# Mutating a minibinder against an archaeal HIT family protein

The target is a HIT family protein from Methanothermobacter thermautotrophicus.

Target sequence: MGEFGVFEEYDFGEYLYEGDHWIVFLAPNQSNLGTCVVALKRNEKFLGNLRKDEWEEMLLIISELENAVKREFGATMFNWGVLLNSFYRDNTPPPHLHWHFIPRYRGKVTVNGETFDDPFFGYMRPRPPKRISGETLLEIGRKILRWIKI

Starting binder sequence: MRFDSPEELAKFLVFLLKRAIPDLRLAEKPRVERFPGGVAIIIIPIEVGGREYTIRLKVRMERQ

The predicted pose of the binder on its target:
């Protein structure tokens, strides 16, 4: 995290875990419960430049994250994307490859007394940001980590 | 709160440590050494402020 100035300019959220090539963060905006950012450790911009071992680890991260939020929170399906819009819209921060992982839910879910929903399920619409308490963030993280073998 | 394995506990400890010490970096992947009697040692090699430390935690799985 602090060893990459580019990561500091992105607000990826709270460190959750890492493998050899990727760091997984809990996103600061939890409007969709369990939203993560999966950032490449190597300085690279574009998906086409990923190495074989980076793809192989990403496959494991995908499998484990999807299973984790499905088992713990009942996620119905998932959106994944590499968007890179910030630099090309705002001329900052410098582009750095990261995936957005956005679990999607047909119903409401409660974690630590906080309720999460997905009123636009099936659509890609902006939502007001949702910040959560530190206690709820810890509980979300703990539940996800139960399923991570990396 | 419940942990089903020393590996699960180790991952959660790293998560907590990174929250408390944001510039903490893993020097190596955490590992678990298992011993008879339900004893495990969790080993978390870290770097903070350019110095390396090895956190070693002895964990005993209590029989029920």
């Amino acid at each position: 995290m602090g060893e990459f100035g580019v990561f500091e300019e992105y607000d990826f959220g709270e460190y959750l875990y890492e493998g050899d090539h990727w760091i997984v963060f809990l996103a600061p905006n939890q409007s969709n419960l369990g939203t993560c950012v999966v950032a490449l450790k190597r300085n690279e911009k574009f998906l086409g430049n990923l190495r074989k071992d980076e793809w192989e680890e990403m496959l494991l991260i995908i499998s484990e994250l999807e299973n984790a939020v499905k088992r713990e929170f009942g996620a119905t399906m998932f959106n994944w994307g590499v968007l890179l819009n910030s630099f090309y819209r705002d001329n900052t921060p410098p582009p750095h490859l990261h995936w957005h992982f956005i679990p999607r839910y047909r119903g409401k879910v409660t974690v630590n007394g906080e309720t999460f929903d997905d009123p636009f399920f099936g659509y890609m619409r902006p939502r007001p940001p949702k910040r959560i308490s530190g206690e709820t963030l810890l509980e979300i993280g703990r539940k996800i980590l139960r399923w991570i073998k990396i | 709160m419940r942990f089903d394995s020393p590996e699960e506990l180790a991952k959660f400890l790293v998560f907590l440590l990174k929250r408390a010490i944001p510039d903490l970096r893993l020097a190596e992947k955490p590992r678990v050494e298992r011993f008879p009697g339900g004893v495990a040692i969790i080993i978390i090699p870290i770097e903070v402020g350019g110095r390396e430390y090895t956190i070693r935690l002895k964990v005993r799985m209590e029989r029920q």

All structures here are computed, and every effect on binding is a prediction drawn from the modelled interface, with nothing measured.

## Trial 1

Problem: Is predicted binding impaired by the binder mutations E8R and K11P?

Solution: Yes, severely, so the starting design remains the parent sequence. In the binder's first helix, Glu8 forms a salt bridge with target Arg146, while Lys11 rests on target Ile148 and Lys149 and hydrogen-bonds to the Ile150 backbone. The variant cannot be placed reliably. Arg8 may repel Arg146, and proline probably disrupts the helix.

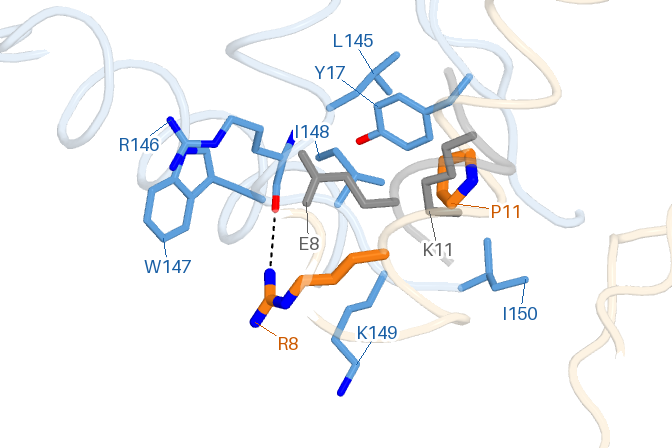
K11P and E8R near target Arg146, Ile148, Lys149 and Ile150, with old side chains gray, new ones orange and target residues blue. Here and below, any dashes link polar atoms that lie close in one sampled model; the text goes by what most predictions agree on, which may be fewer bonds.

## Trial 2

Problem: How do V14N, F15I and K18I affect complex formation?

Solution: It is predicted to be strongly disfavoured, and the parent sequence stays. Binder Val14 and Lys18 flank target Tyr15, while binder Phe15 fills a hydrophobic patch of target Tyr15, Leu16, Leu137, Leu138, Gly141 and Leu145. No convincing complex emerges. Polar asparagine and shorter, beta-branched isoleucine plausibly cover this surface poorly.

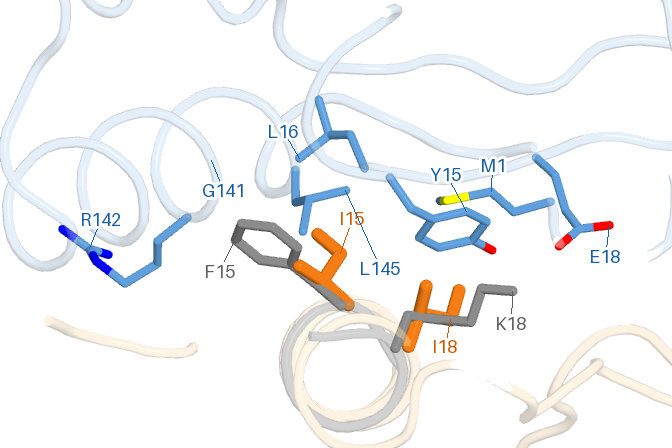
F15I and K18I, overlaid on the earlier pose, near target Tyr15, Leu16, Gly141 and Leu145.

## Trial 3

Problem: Do R2H and D4E give better predicted affinity than the parent sequence has?

Solution: No, predicted affinity is about equal, and neither is kept. In the binder's opening loop, Arg2 grazes target Arg142, whereas His2 makes a backbone hydrogen bond to it. Glu4 preserves Asp4's salt bridge with target Arg146, suggesting that either acid can serve.

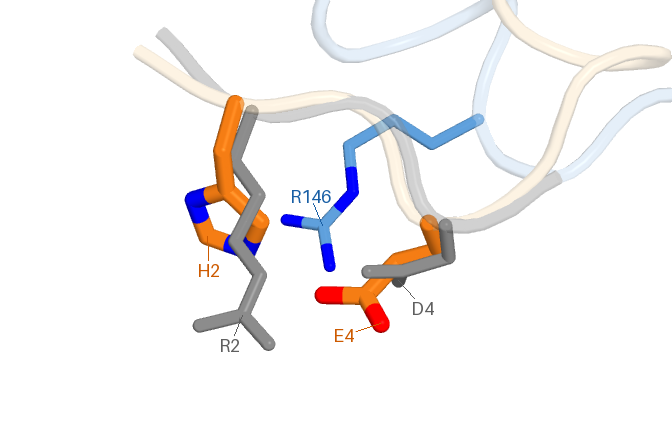
R2H and D4E beside target Arg146.

## Trial 4

Problem: Do D4E, R19E and R25Q impair modelled binding to the target?

Solution: Yes, predicted binding is greatly impaired, and all are discarded. Binder Asp4, Arg19 and Arg25 form salt bridges with target Arg146, Glu14 and Glu3, respectively; the variant has no dependable placement. Since D4E is tolerated in trial 3, suspicion falls on the lost arginines, especially the charge reversal facing Glu14.

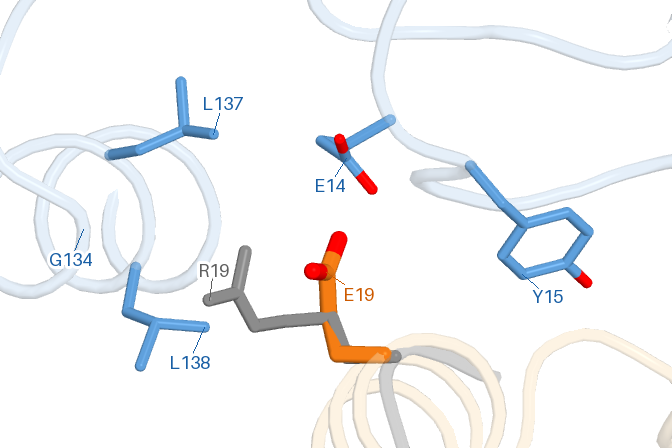
R19E near target Glu14, Tyr15, Leu137 and Leu138.

## Trial 5

Problem: Do R19K and L26S sacrifice predicted binding strength?

Solution: Yes, a great deal is predicted to be lost, so the parent sequence stands. Binder Arg19 pairs with target Glu14, and binder Leu26 leans on target Glu18 from a loop. The variant's position is uncertain. Lysine keeps the charge, so arginine's reach, leucine's packing or both may matter.

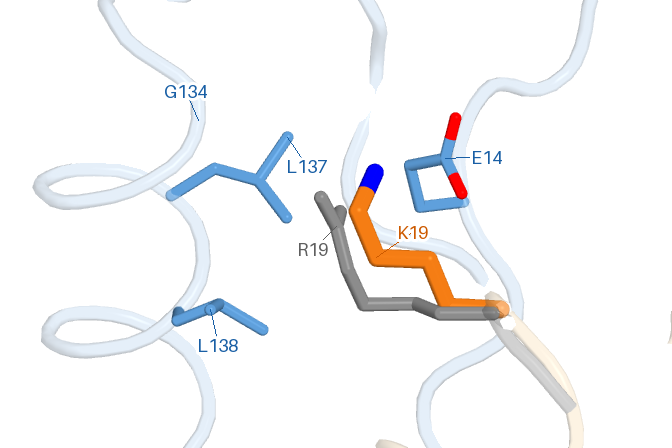
R19K near target Glu14, Gly134, Leu137 and Leu138.

## Trial 6

Problem: Is the K18F, R19V, L26V variant expected to bind more tightly or more loosely than the parent sequence?

Solution: More loosely, by prediction, and it is dropped. Binder Phe18 lies against target Tyr15 as lysine does. Val19 trades the salt bridge for packing on target Glu14 and Leu138, and Val26 leaves target Glu18, only brushing Phe4. A new salt bridge from binder Lys29 to target Asp20 apparently cannot compensate.

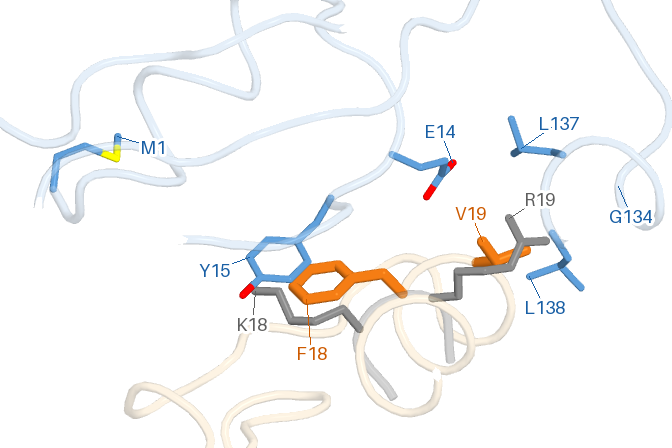
R19V and K18F near target Glu14, Tyr15 and Leu138.

## Trial 7

Problem: Is computed binding impaired by F12M and R19M?

Solution: Yes, it is predicted to be impaired, and neither is adopted. Binder Met12 retains phenylalanine's contact with target Arg142, but Met19 merely skims target Glu14 and Leu138. Binder Phe15 also loses target Leu137. The missing Glu14 salt bridge is a likely cause, although F12M may contribute.

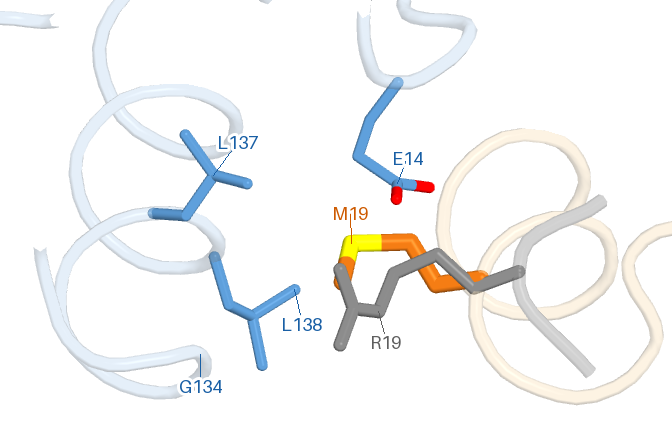
R19M beside target Glu14, Leu137 and Leu138.

## Trial 8

Problem: What do F12Y, F15V and R19D do to complex formation?

Solution: It is predicted to be heavily disfavoured, leaving the parent sequence unchanged. These binder helix positions normally meet target Arg142, the hydrophobic patch and Glu14, respectively, and the variant yields no trustworthy arrangement. Valine is probably too small for the patch, and aspartate would set like charges together at Glu14.

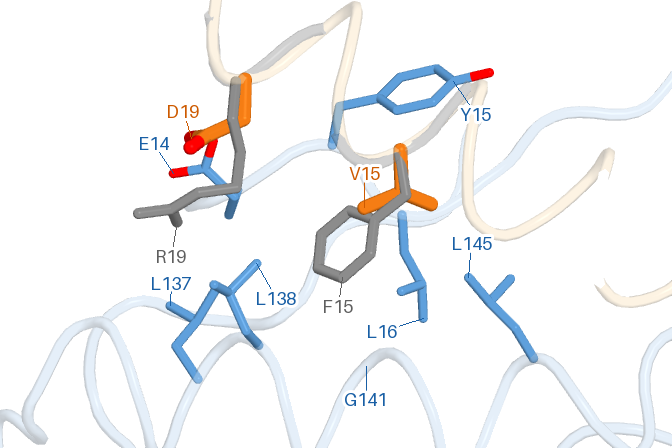
F15V and R19D, overlaid on the earlier pose, near target Glu14, Tyr15, Leu16 and Leu138.

## Trial 9

Problem: Do R2M and E8M give the binder better predicted affinity?

Solution: Yes, predicted affinity is better, and this becomes the parent sequence. Binder Met2 replaces a glancing contact with a backbone hydrogen bond to target Arg142. Met8 gives up Glu8's salt bridge but lies against both target Arg142 and Arg146, while binder Phe12 gains target Leu145. Methionine may suit the arginines' hydrocarbon stems, though neither mutation is tested alone.

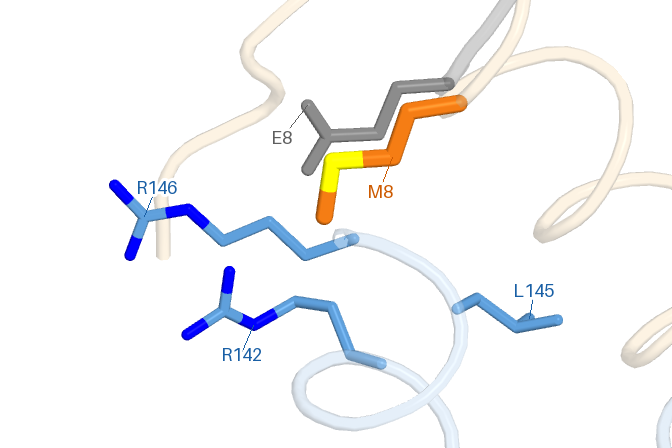
E8M beside target Arg142, Leu145 and Arg146.

## Trial 10

Problem: Do F15L, R25I and L26N impair modelled binding?

Solution: Yes, predicted binding suffers, and they are set aside. Binder Leu15 reaches only target Leu16, where Phe15 spans the patch. Binder Arg25 now rests on target Phe4 in the parent sequence, a contact Ile25 loses, and Asn26 hardly engages target Glu18. Reduced packing seems to outweigh a new salt bridge from binder Lys18 to that glutamate.

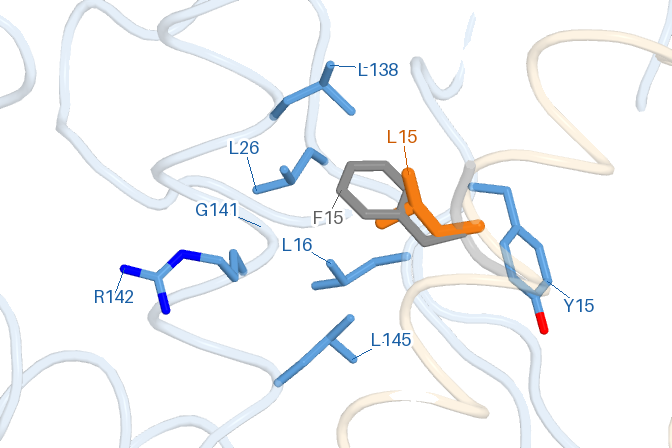
F15L among target Tyr15, Leu16, Leu138, Gly141 and Leu145.

## Trial 11

Problem: Do F15I and L26K sacrifice computed binding strength?

Solution: Yes, predicted strength falls sharply, and the parent sequence is retained. Binder Phe15 covers the hydrophobic patch and binder Leu26 touches target Glu18, but their replacements cannot be located with confidence. As in trial 2, isoleucine's branch near the backbone may fit poorly, though Lys26 could share responsibility.

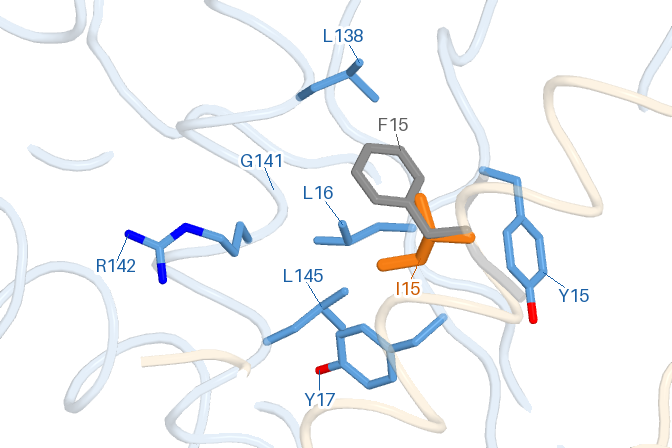
F15I, overlaid on the earlier pose, near target Tyr15, Leu16, Leu138 and Leu145.

## Trial 12

Problem: Is the L16T, R19W variant predicted to bind more tightly or more loosely?

Solution: Far more loosely in the model, so it goes no further. Binder Thr16 loses leucine's hold on target Leu138. Trp19 spreads across target Glu14, Gly134, Leu137 and Leu138 without a salt bridge, and the binder's opening loop loses contacts with target Arg142 and Arg146. Extra bulk appears insufficient to offset these losses.

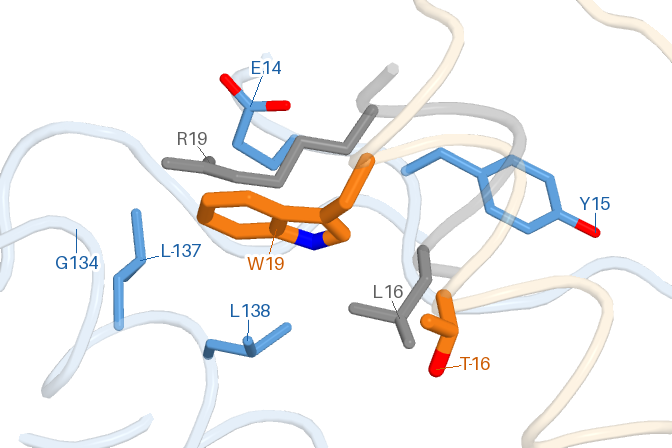
R19W and L16T near target Glu14, Gly134, Leu137 and Leu138.

## Trial 13

Problem: Is predicted binding impaired by R19M and R25M?

Solution: Yes, the computed loss is large, and both are rejected. Binder Met25 keeps arginine's contact with target Phe4, but Met19 abandons target Glu14 for Leu137 and Leu138. The opening loop again sheds contacts, hinting that the Glu14 salt bridge helps seat the whole binder.

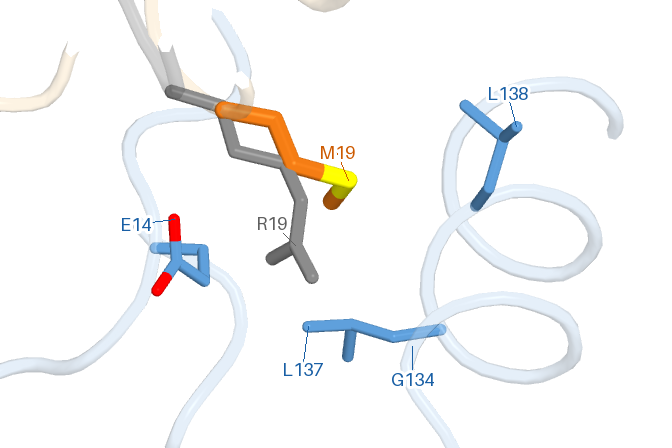
R19M near target Glu14, Gly134, Leu137 and Leu138.

## Trial 14

Problem: What is the outcome of M1L and R34H for complex formation?

Solution: It is predicted to be favoured, and both join the parent sequence. Binder Met1 rests on target Arg142, whereas Leu1 makes a backbone hydrogen bond to target Arg146. Position 34, on a binder strand, has no lasting target contact before or after. The opening loop may sit better, but an indirect effect of His34 remains possible.

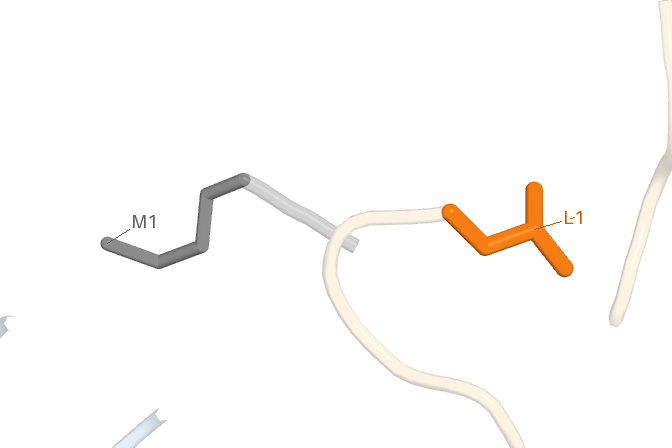
M1L, with the old binder overlaid on the new pose and no target residue close enough to draw.

## Trial 15

Problem: Do D4S and K18A give better predicted affinity than the parent sequence has?

Solution: No, predicted affinity is much poorer, and neither is kept. Binder Ala18 still touches target Tyr15, but Ser4 loses Asp4's packing and salt bridge with target Arg146. Binder Leu1, Met2 and Phe3 lose contacts too, suggesting that the acid anchors the opening loop.

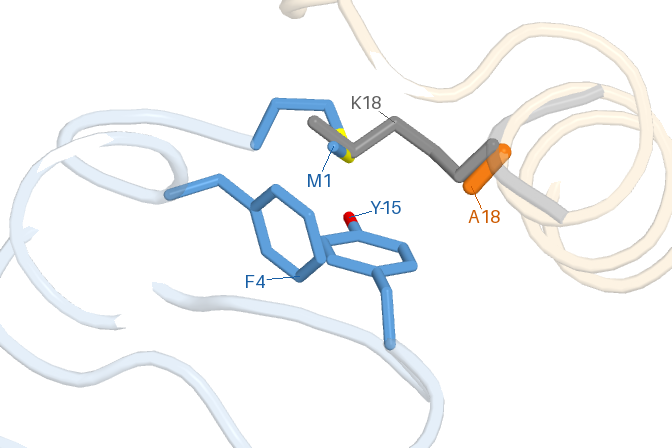
K18A near target Met1, Phe4 and Tyr15.

## Trial 16

Problem: Do M2H and K29R impair computed binding to the target?

Solution: Yes, binding is predicted to weaken, so the parent sequence stays. Binder His2 keeps the backbone hydrogen bond to target Arg142 but lacks methionine's packing, and Leu1 loses its bond to target Arg146. Arg29 preserves Lys29's salt bridge with target Asp20 and adds contact with Gly19, so the opening loop looks the likelier cause.

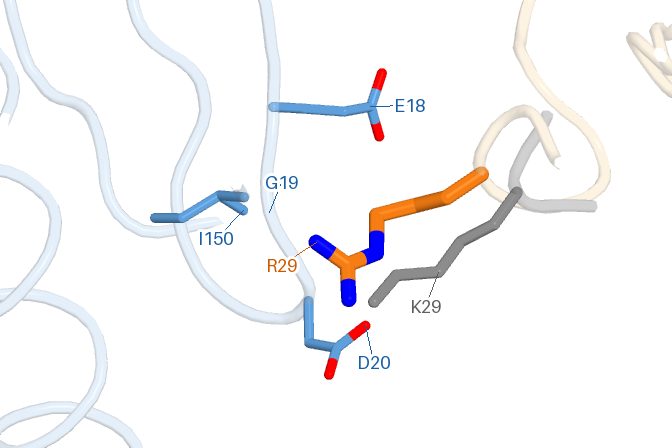
K29R beside target Glu18, Gly19 and Asp20.

## Trial 17

Problem: Do L16Y, R19A and K29N sacrifice modelled binding strength?

Solution: Yes, predicted strength drops steeply, and all are discarded. Binder position 16 moves from target Leu138 to Arg142. Ala19 loses the salt bridge to target Glu14, and Asn29 swaps another for hydrogen bonds to target Asp20 and Lys41. The binder shifts, perhaps because bulky tyrosine arrives as these charged anchors disappear.

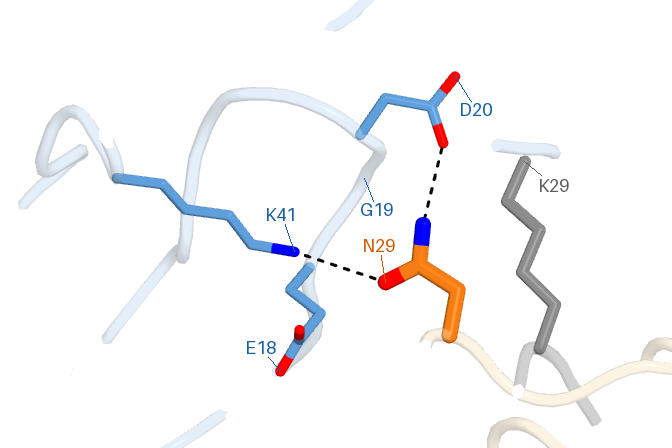
K29N near target Glu18, Gly19, Asp20 and Lys41.

## Trial 18

Problem: Is the M8F, R19L, R25Q variant expected to hold the target more tightly or more loosely?

Solution: Much more loosely, as computed, and it is dropped. Binder Phe8 adds target Leu145 to methionine's contacts, and Gln25 stays on target Phe4. Leu19 touches target Glu14 and Leu138 but cannot form a salt bridge. That loss, along with the opening loop's missing backbone hydrogen bonds, may outweigh the added packing.

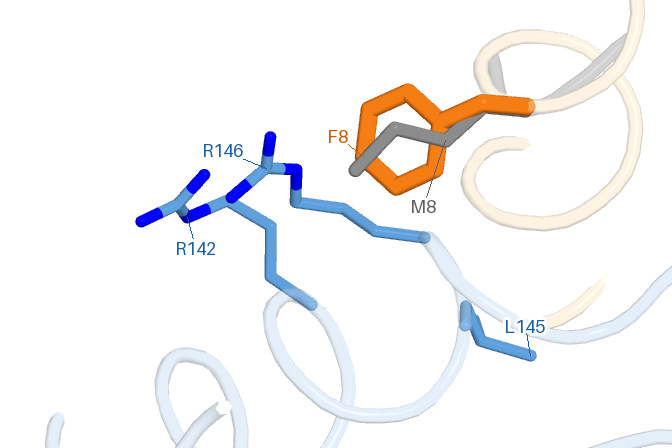
M8F beside target Arg142, Leu145 and Arg146.

## Trial 19

Problem: Is predicted binding impaired by S5N, F15M and E52R?

Solution: Not at all; it is predicted to be enhanced, and all three are kept. Binder Met15 meets target Leu16, Leu138 and Gly141, only part of Phe15's footprint, while binder Phe12 gains Leu138. Binder positions 5 (loop) and 52 (strand) make no persistent target contact before or after. Flexible methionine may let the helix settle, but the contacts do not clearly explain the gain.

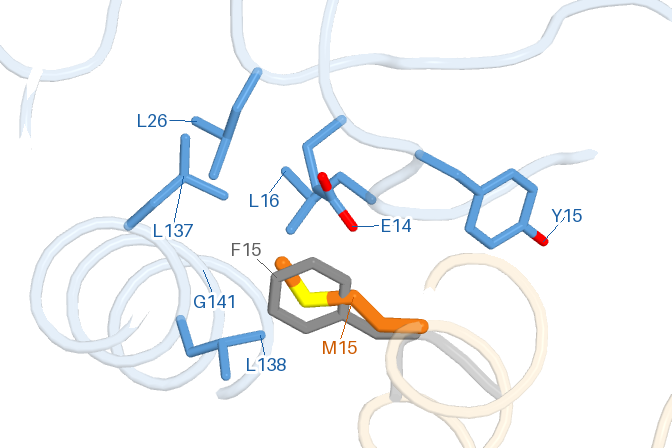
F15M among target Tyr15, Leu16, Leu137, Leu138 and Gly141.

## The final design

The best design comes from trial 19 and carries M1L, R2M, S5N, E8M, F15M, R34H and E52R. It is predicted to bind far better than the starting design, with a confidently modelled interface.

Final binder sequence: LMFDNPEMLAKFLVMLLKRAIPDLRLAEKPRVEHFPGGVAIIIIPIEVGGRRYTIRLKVRMERQ

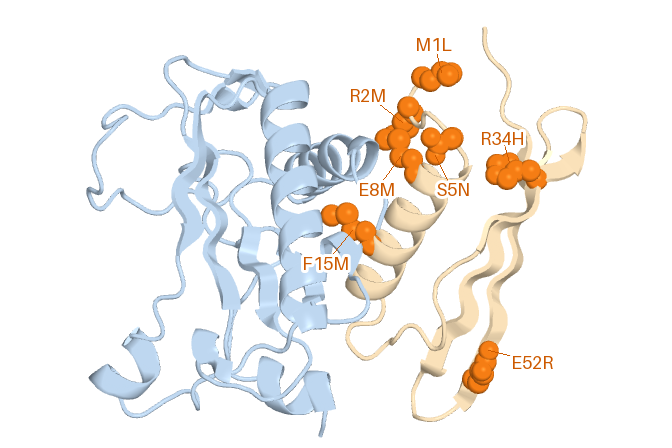
The whole final complex, with the target pale blue, the binder pale orange and side chains that differ from the start as orange spheres.

## What this target wants from a binder

The predictions favour a binder helix with a largely hydrophobic face. Binder Phe12, Met15 and Leu16 together cover target Leu16, Leu138, Gly141 and Leu145. Beside them, binder Val14 and Lys18 meet target Tyr15, and binder Lys11 hydrogen-bonds to the target's last residue. Position 15 appears to suit methionine or phenylalanine; variants with leucine, isoleucine or valine all fare worse.

Charge pairs seem to secure both ends of this face. At one end, binder Arg19 pairs with target Glu14, and every variant replacing it, even with lysine, is predicted to bind less well. At the other, target Arg146 favours an acid at binder position 4. Methionines at binder positions 2 and 8 suit the stem of target Arg142, with Met8 also reaching Arg146. Leucine looks worth keeping at binder position 26, against target Glu18.

The predictions argue against trading those two salt bridges for other contacts, putting proline in the helix, or replacing binder Leu16 with threonine or tyrosine. Because every trial combines mutations, each of these preferences is an inference.